Side-chain changes in a minibinder designed against RepA

The binder covers a surface of the plasmid replication initiator RepA, from Enterobacteriaceae, where nonpolar side chains lie among charged ones on helices, loops and strands. All structures and binding effects described here are computed, not measured in a laboratory.

Target sequence: SSRQTRGTVTFRITFPSLSFSLSCHPYFVQLREQAGRKRDFRPEREKLLDAIVPLLVSTVDRATHIDTINLSKMAWQLSEKDSEGNVIRKVTVPRVCRLLQHMMEFGLLALPEGVTWDPFNRKWFPKHVVLTERLWKMIGVDLDKLYAEQAEQVAAEAAGWITRDEHGQAEEISVKA

Starting binder, 72 residues: MKIFFRNFAGKLFVSNFKTFNLYIVDKDDLKKLSDSEVLKIYREVIKDSSLSDEEVIKLLKYNNAKDFVVEQ

Folding the sequences together gives this model.
């Protein structure tokens, strides 16, 4: 039988069309070396890293670049599932937590301004994180478009064209003359 | 099943959280593709969609909504 060469979660389509593992990106290699880490990630951690970044981008706030972290939900979302949606390989909350902590260590995620978090208490992870410019560069996002879209969202909210709902999600308001 | 789409910073992020398939498509590159190539990409991501080919093309090439959902 043919060998399964990829898991159910990867970057799938980019131009140029080559799939790119984030664990092999020069920024990530450089950050591992700066942190004194000499060994490559295990294959399962590489798969999680490749999945968690697009997951975070799918939910990030356009105006603030803040994501709200729900570790249990993320663990379920990152768990490998078959075509019928049944979980076939579970990702645990501690594994997600450790991966996010490493991303903060590497500067891919940051605490919002004015927020502190005690890393010695590893029972918890911050509820909110900021996706950083380093992360955006690493995944190849066009920074000019990124910041223009952010500025547009901020301006629209300030003008009252977009308000936030009871859950903090931005809602567009129809403009009436 | 819901498939979530996000136009963000020049990319189209595609998410299916039930089966956890995530895709990133560069929109500048998407615009260069023929309609036939765009349909192939869509059908790879969303199998058995009820949308016609014309509706898919409008959705992917001409829809500028920041976020949208396709339900099956």
């Amino acid at each position: 039988s043919s060998r399964q060469t990829r898991g159910t979660v990867t970057f799938r389509i980019t131009f140029p069309s080559l799939s790119f593992s984030l664990s092999c990106h020069p920024y990530f290699v450089q950050l591992r070396e700066q942190a004194g880490r000499k060994r490559d990630f295990r294959p399962e951690r590489e798969k999680l890293l490749d999945a968690i970044v697009p997951l975070l981008v799918s939910t990030v706030d356009r105006a603030t670049h803040i994501d709200t972290i729900n570790l249990s939900k993320m663990a379920w979302q990152l768990s490998e599932k078959d075509s019928e949606g049944n979980v076939i390989r579970k990702v645990t909350v501690p594994r997600v937590c450790r991966l996010l902590q490493h991303m903060m260590e590497f500067g891919l995620l940051a605490l919002p301004e004015g927020v502190t978090w005690d890393p010695f208490n590893r029972k918890w992870f911050p509820k909110h994180v900021v996706l950083t410019e380093r992360l955006w560069k690493m995944i190849g996002v066009d920074l000019d478009k990124l910041y223009a879209e952010q500025a547009e969202q901020v301006a629209a909210e300030a003008a009252g064209w977009i308000t936030r709902d009871e859950h903090g999600q931005a809602e567009e308001i129809s403009v009436k003359a | 099943m819901k498939i979530f789409f996000r136009n963000f910073a020049g990319k189209l992020f595609v998410s299916n959280f039930k089966t956890f398939n995530l895709y990133i498509v560069d929109k500048d590159d998407l615009k260069k593709l023929s309609d036939s190539e765009v349909l192939k990409i869509y059908r790879e991501v969303i199998k058995d969609s009820s949308l016609s080919d014309e509706e898919v093309i409008k959705l992917l090439k001409y829809n500028n909504a920041k976020d949208f959902v396709v339900e099956q």

Initially, binder residues 6 to 13 lie along target Val57, Val60, Arg62 and a stretch from Trp136 to Glu149, while binder residues 17 to 24 reach target Pro54, Leu55 and Gln77. Changes always refer to the binder. Each variant is compared with its parent, the best design so far, which stays the same unless a replacement is stated.

Ala9Glu is predicted to be a strongly affinity-reducing change. The parent's loop alanine rests against target Val141 and Leu146, and its backbone hydrogen-bonds to target Glu149. The variant has no reliable pose, plausibly because a longer, charged side chain crowds this nonpolar spot and approaches another acid.

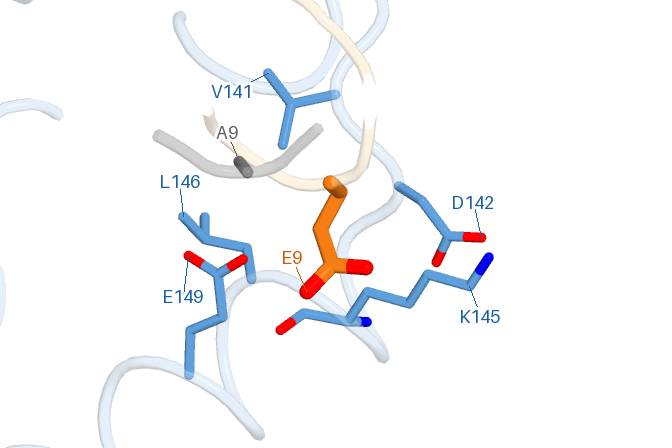
Ala9Glu near target Val141, Leu146 and Glu149, with the old side chain gray, the new one orange and target residues blue. In every panel, a dashed line is a polar contact in that particular model; only those that persist from model to model count as bonds in the text.

Phe8Asp makes predicted binding much weaker. On the first strand, Phe8 sits among target Val57, Val60, Arg62, Trp136 and Leu146. With aspartate, no placement is convincing, suggesting that a possible charge pair with the arginine cannot replace a ring in this largely hydrophobic pocket.

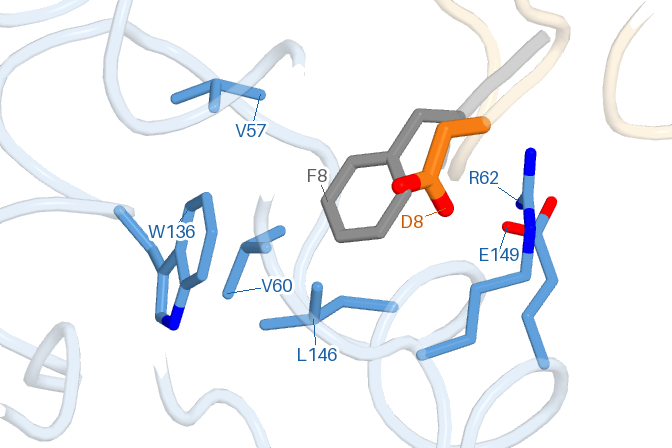
Phe8Asp laid onto the parent's pose, with target Val57, Val60, Arg62, Trp136 and Leu146.

After Asn7Tyr/Phe8Asn/Phe20Tyr/Ile24Leu, the binder is expected to hold the target far more loosely than the parent does, and its pose is uncertain. The parent's Asn7 backbone bonds to target Arg62, Phe20 touches target Ala51, Gln77 and Leu78, and Ile24 meets target Phe11 and Pro54. Another polar residue at position 8 is a likely cause, though the four effects cannot be separated.

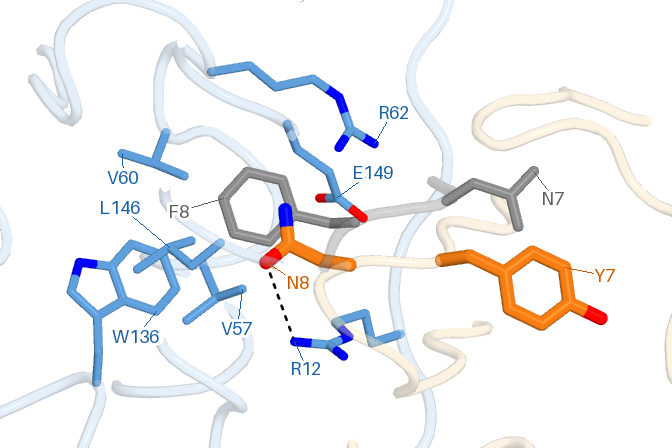
Phe8Asn and Asn7Tyr with target Val57, Val60, Arg62 and Trp136.

Phe17Asp is an affinity-enhancing change in the model and gives the new parent. The loop phenylalanine lies against target Leu55 and Gln77, whereas aspartate only grazes target Trp76. The binder shifts: Phe13 reaches target Ser58 and Thr19 forms a backbone hydrogen bond with target Lys81, while Lys11 leaves target Val141 and Leu22 leaves target Leu55. The benefit may come from this repositioning, since aspartate itself contributes little contact.

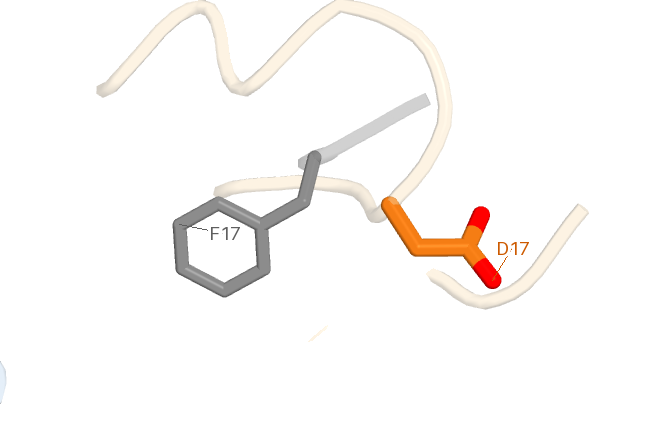
Phe17Asp with the old binder laid onto the new pose, where no target residue is close enough to be drawn.

Phe68Met makes computed binding stronger and is carried forward. On the fourth strand, phenylalanine has no lasting contact, but methionine settles against target Val175, perhaps because its flexible nonpolar chain fits where a rigid ring does not. The pose moves again, and binder Lys18 gains a hydrogen bond to the backbone of target Ser83.

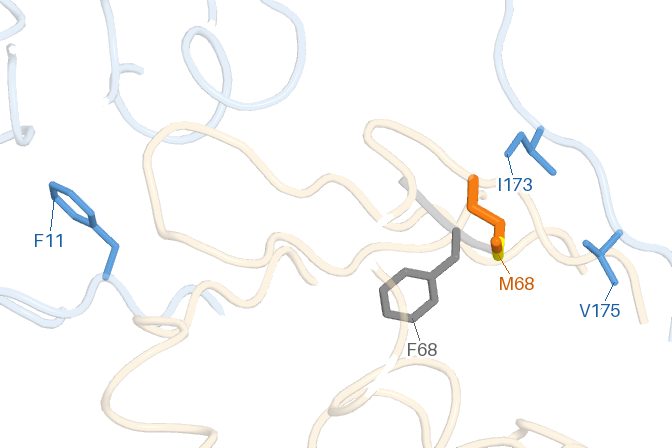
Phe68Met with target Phe11, Ile173 and Val175.

After Glu55Leu, the modelled binder holds on more loosely than the parent. Glutamate, on the third helix, has no persistent target partner, and leucine merely brushes target Ala177. Meanwhile binder Lys18 and Thr19 lose contacts with target Lys81, Ser83 and Glu84, so the cost may be indirect.

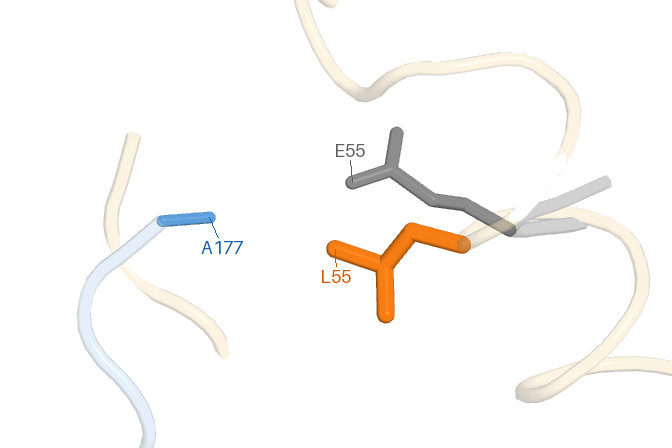
Glu55Leu beside target Ala177.

Leu22Ala is predicted to reduce affinity. The loop leucine covers target Pro54 and Ser58, while alanine reaches only the proline. In the shifted pose, binder Lys11 regains target Val141, but Phe13, Lys18 and Thr19 each lose a contact. A methyl group seems too small for this helical face.

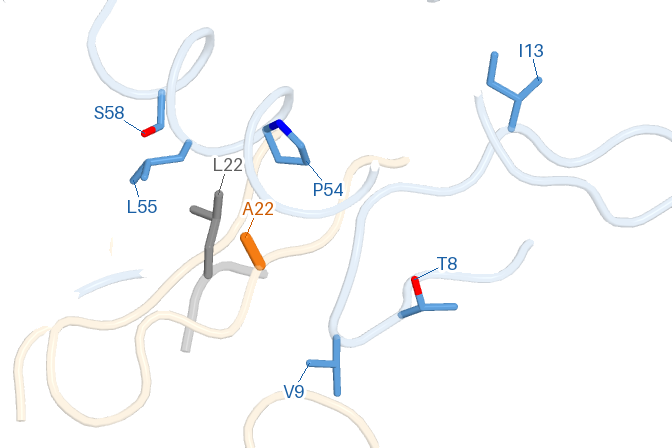
Leu22Ala with target Pro54, Leu55 and Ser58.

Val69Ile makes binding weaker in the prediction. Both residues pair through backbone hydrogen bonds with target Ile173 and Val175. Isoleucine exchanges contact with target Glu172 for Ser174, and binder Val70 now meets target Val175. These small differences do not explain the outcome.

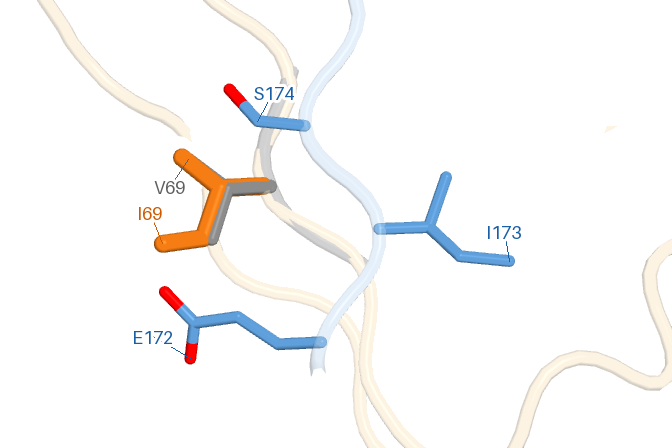
Val69Ile with target Glu172, Ile173 and Ser174.

After Leu22Trp/Val25His/Ile41Met/Asp67Tyr, the binder is predicted to hold on more tightly, and all four changes enter the parent. Tryptophan spans target Pro54, Leu55 and Ser58, adding Leu55 to what leucine covers. His25 reaches target Pro16, where valine has no steady partner, and position 41 remains without one. Tyr67 gives up aspartate's salt bridge to target Arg62, leans on target Ile173, and moves its backbone pairing from that residue to Ser174. Binder Lys11 gains target Gly140 and Val141, Phe13 trades target Ser58 for Pro54, and Thr19 leaves target Lys81. Broader packing may help, but this variant alone credits no single change.

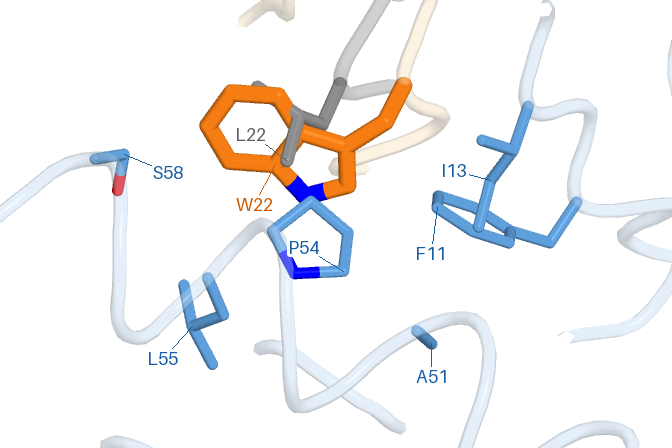
Leu22Trp with target Ala51, Pro54, Leu55 and Ser58.

Arg6Leu/Lys47Arg/Val69Arg/Glu71Arg sharply reduces computed affinity and leaves no trustworthy pose. The parent's Arg6 hydrogen-bonds to the backbone of target Val57, Ser58 and Val60 and forms a salt bridge with target Glu172, roles a leucine side chain cannot fill. Arginines at 69 and 71 could also repel nearby target Lys176, while Lys47 has no regular contact to lose. The individual costs are unresolved.

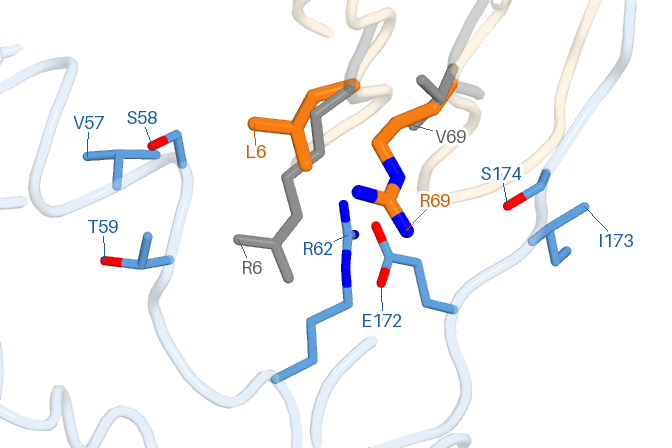
Arg6Leu and Val69Arg with target Val57, Ser58, Arg62, Glu172 and Ser174.

Trp22Ala makes modelled binding much weaker. Alanine keeps none of the indole's contacts with target Pro54, Leu55 and Ser58, and binder Lys11 and Lys18 lose target Gly140 and Gly85, respectively. As with Leu22Ala, shrinking this side chain appears to unsettle other parts of the interface.

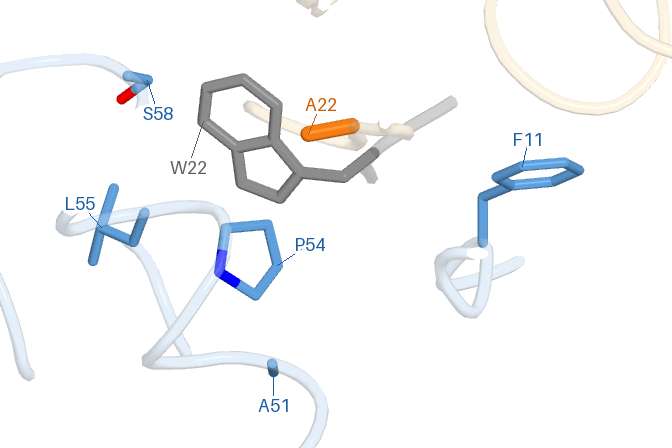
Trp22Ala with target Pro54, Leu55 and Ser58.

After Glu71His, the binder is expected to hold on far more loosely than the parent. Glutamate, on the fourth strand, only skims target Lys176; histidine rests against it, and binder Lys11 loses target Gly140. Removing a negative charge near the lysine may matter, but the contacts do not account for so large an effect.

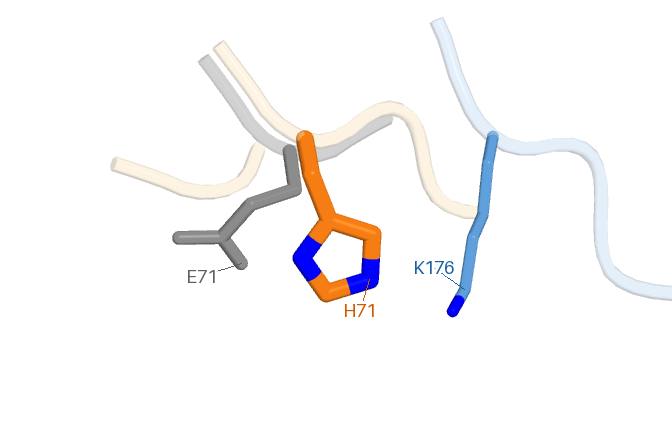
Glu71His beside target Lys176.

Phe13Asp is a strongly affinity-reducing change by prediction. On the second strand, Phe13 covers target Pro54 and Val57, and the aspartate variant cannot be placed with confidence. A carboxylate would probably lose water against these nonpolar residues without gaining a partner.

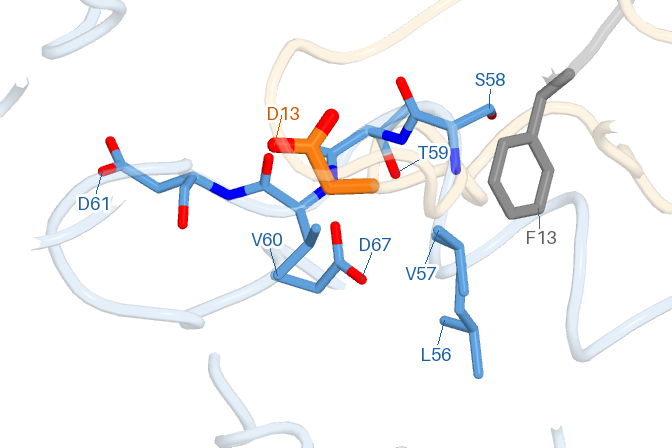
Phe13Asp laid onto the parent's pose, with target Val57, Ser58, Val60 and Asp61.

Ala9Ser/Ile24Phe/Asp28Trp/Glu55Tyr makes predicted binding much weaker, with no dependable pose. In this parent, Asp28 and Glu55 form salt bridges with target Lys145 and Lys176, which aromatic residues cannot preserve. Serine adds polarity beside target Val141 and Leu146, and phenylalanine adds bulk where Ile24 touches target Pro54 and pairs with the backbone of target Thr14. Any of these could contribute.

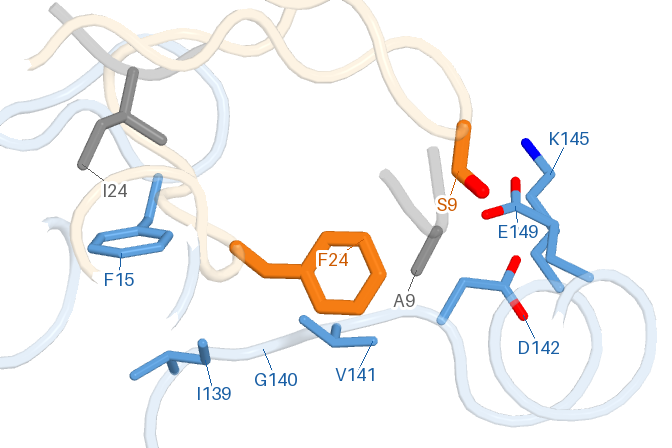
Ala9Ser and Ile24Phe laid onto the parent's pose, with target Phe15, Val141, Lys145 and Glu149.

After Phe20Pro/Trp22Ala/His25Pro/Tyr67Asp, the modelled binder holds on far more loosely. Position 20 keeps target Gln77 but loses Trp76, position 22 keeps only target Pro54, and position 25 leaves target Pro16. Asp67 recovers the salt bridge to target Arg62 but lacks tyrosine's contacts with target Ile173 and Ser174. The pose shifts, and binder Lys18 releases target residues 83 to 85. Trp22Ala might suffice to explain the result, given its effect alone.

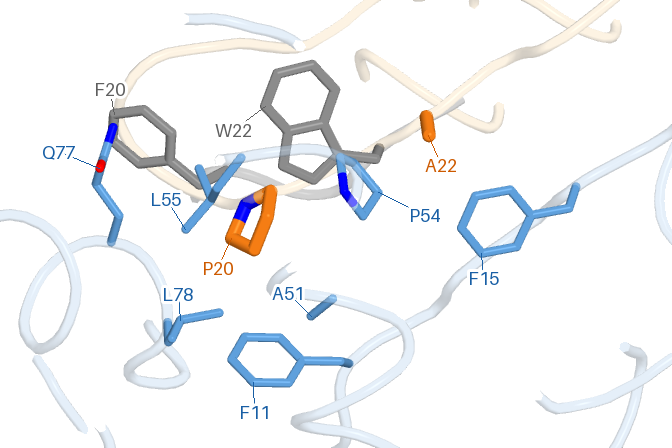
Trp22Ala and Phe20Pro with target Pro54, Leu55, Gln77 and Leu78.

Lys11Leu/Trp22Pro/His25Val/Lys66Arg is computed to reduce affinity. The binder moves, with Leu11 meeting target Phe15 instead of Gly140 and Val141, Pro22 touching only target Pro54, and Val25 losing target Pro16. Arg66 retains lysine's contacts with target Arg62 and Gln153 and adds a salt bridge to target Glu152. That gain apparently fails to offset the lost packing, although the changes are not separated.

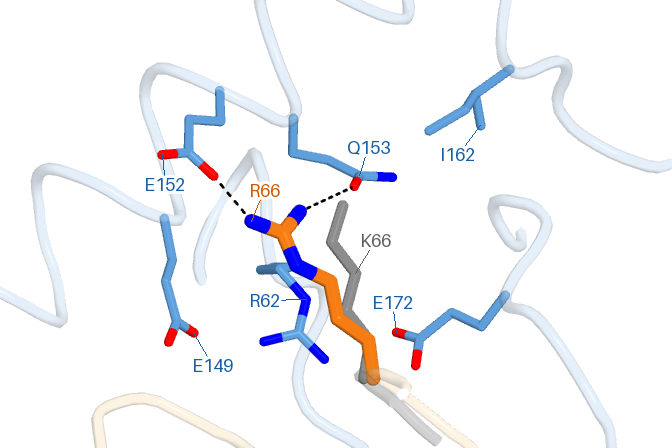
Lys66Arg with target Arg62, Glu152 and Gln153.

Trp22Leu makes expected binding much weaker. Leucine retains target Pro54 but not Leu55 or Ser58. Binder Phe20 picks up target Leu55 and Thr19 regains target Lys81, while Phe13 slides from target Pro54 to Ser58 and Lys11 loses target Gly140. This reversal isolates tryptophan's contribution in this parent and suggests that its broad ring matters beyond simple hydrophobicity.

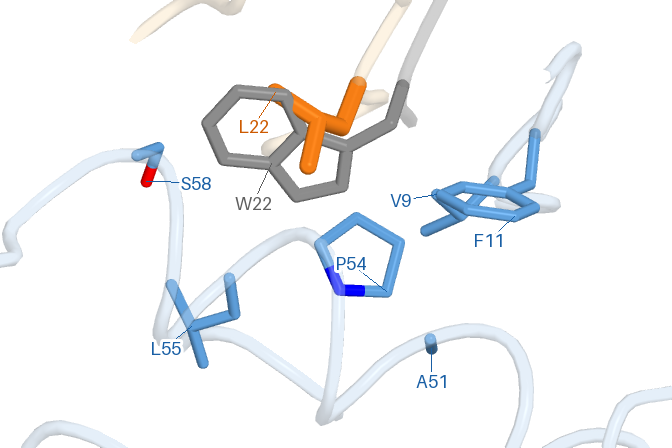
Trp22Leu with target Pro54, Leu55 and Ser58.

The best design carries Phe17Asp/Leu22Trp/Val25His/Ile41Met/Asp67Tyr/Phe68Met. It has a confidently modelled interface and is predicted to bind far better than the starting binder.

Final sequence: MKIFFRNFAGKLFVSNDKTFNWYIHDKDDLKKLSDSEVLKMYREVIKDSSLSDEEVIKLLKYNNAKYMVVEQ

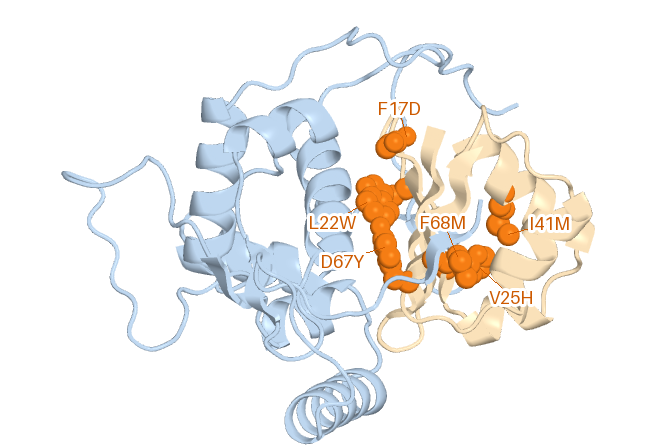
The final complex, with the target pale blue, the binder pale orange and side chains that differ from the start as orange spheres.

The predictions favor a binder with large aromatic side chains at three positions: Phe8 in the pocket around target Val57, Val60, Trp136 and Leu146, Phe13 on target Pro54 and Val57, and Trp22 across target Pro54, Leu55 and Ser58. They also favor a small nonpolar residue at 9, aspartate over phenylalanine at 17, and methionine at 68, within a strand paired with target residues 174 to 176. Arg6, Asp28, His25 and Tyr67 make useful-looking contacts, but none is tested alone. The changes to avoid, on these predictions, are acids at binder positions 8, 9 and 13, smaller side chains at 22, isoleucine in place of Val69, and removal of the glutamates at 55 and 71 near target Lys176.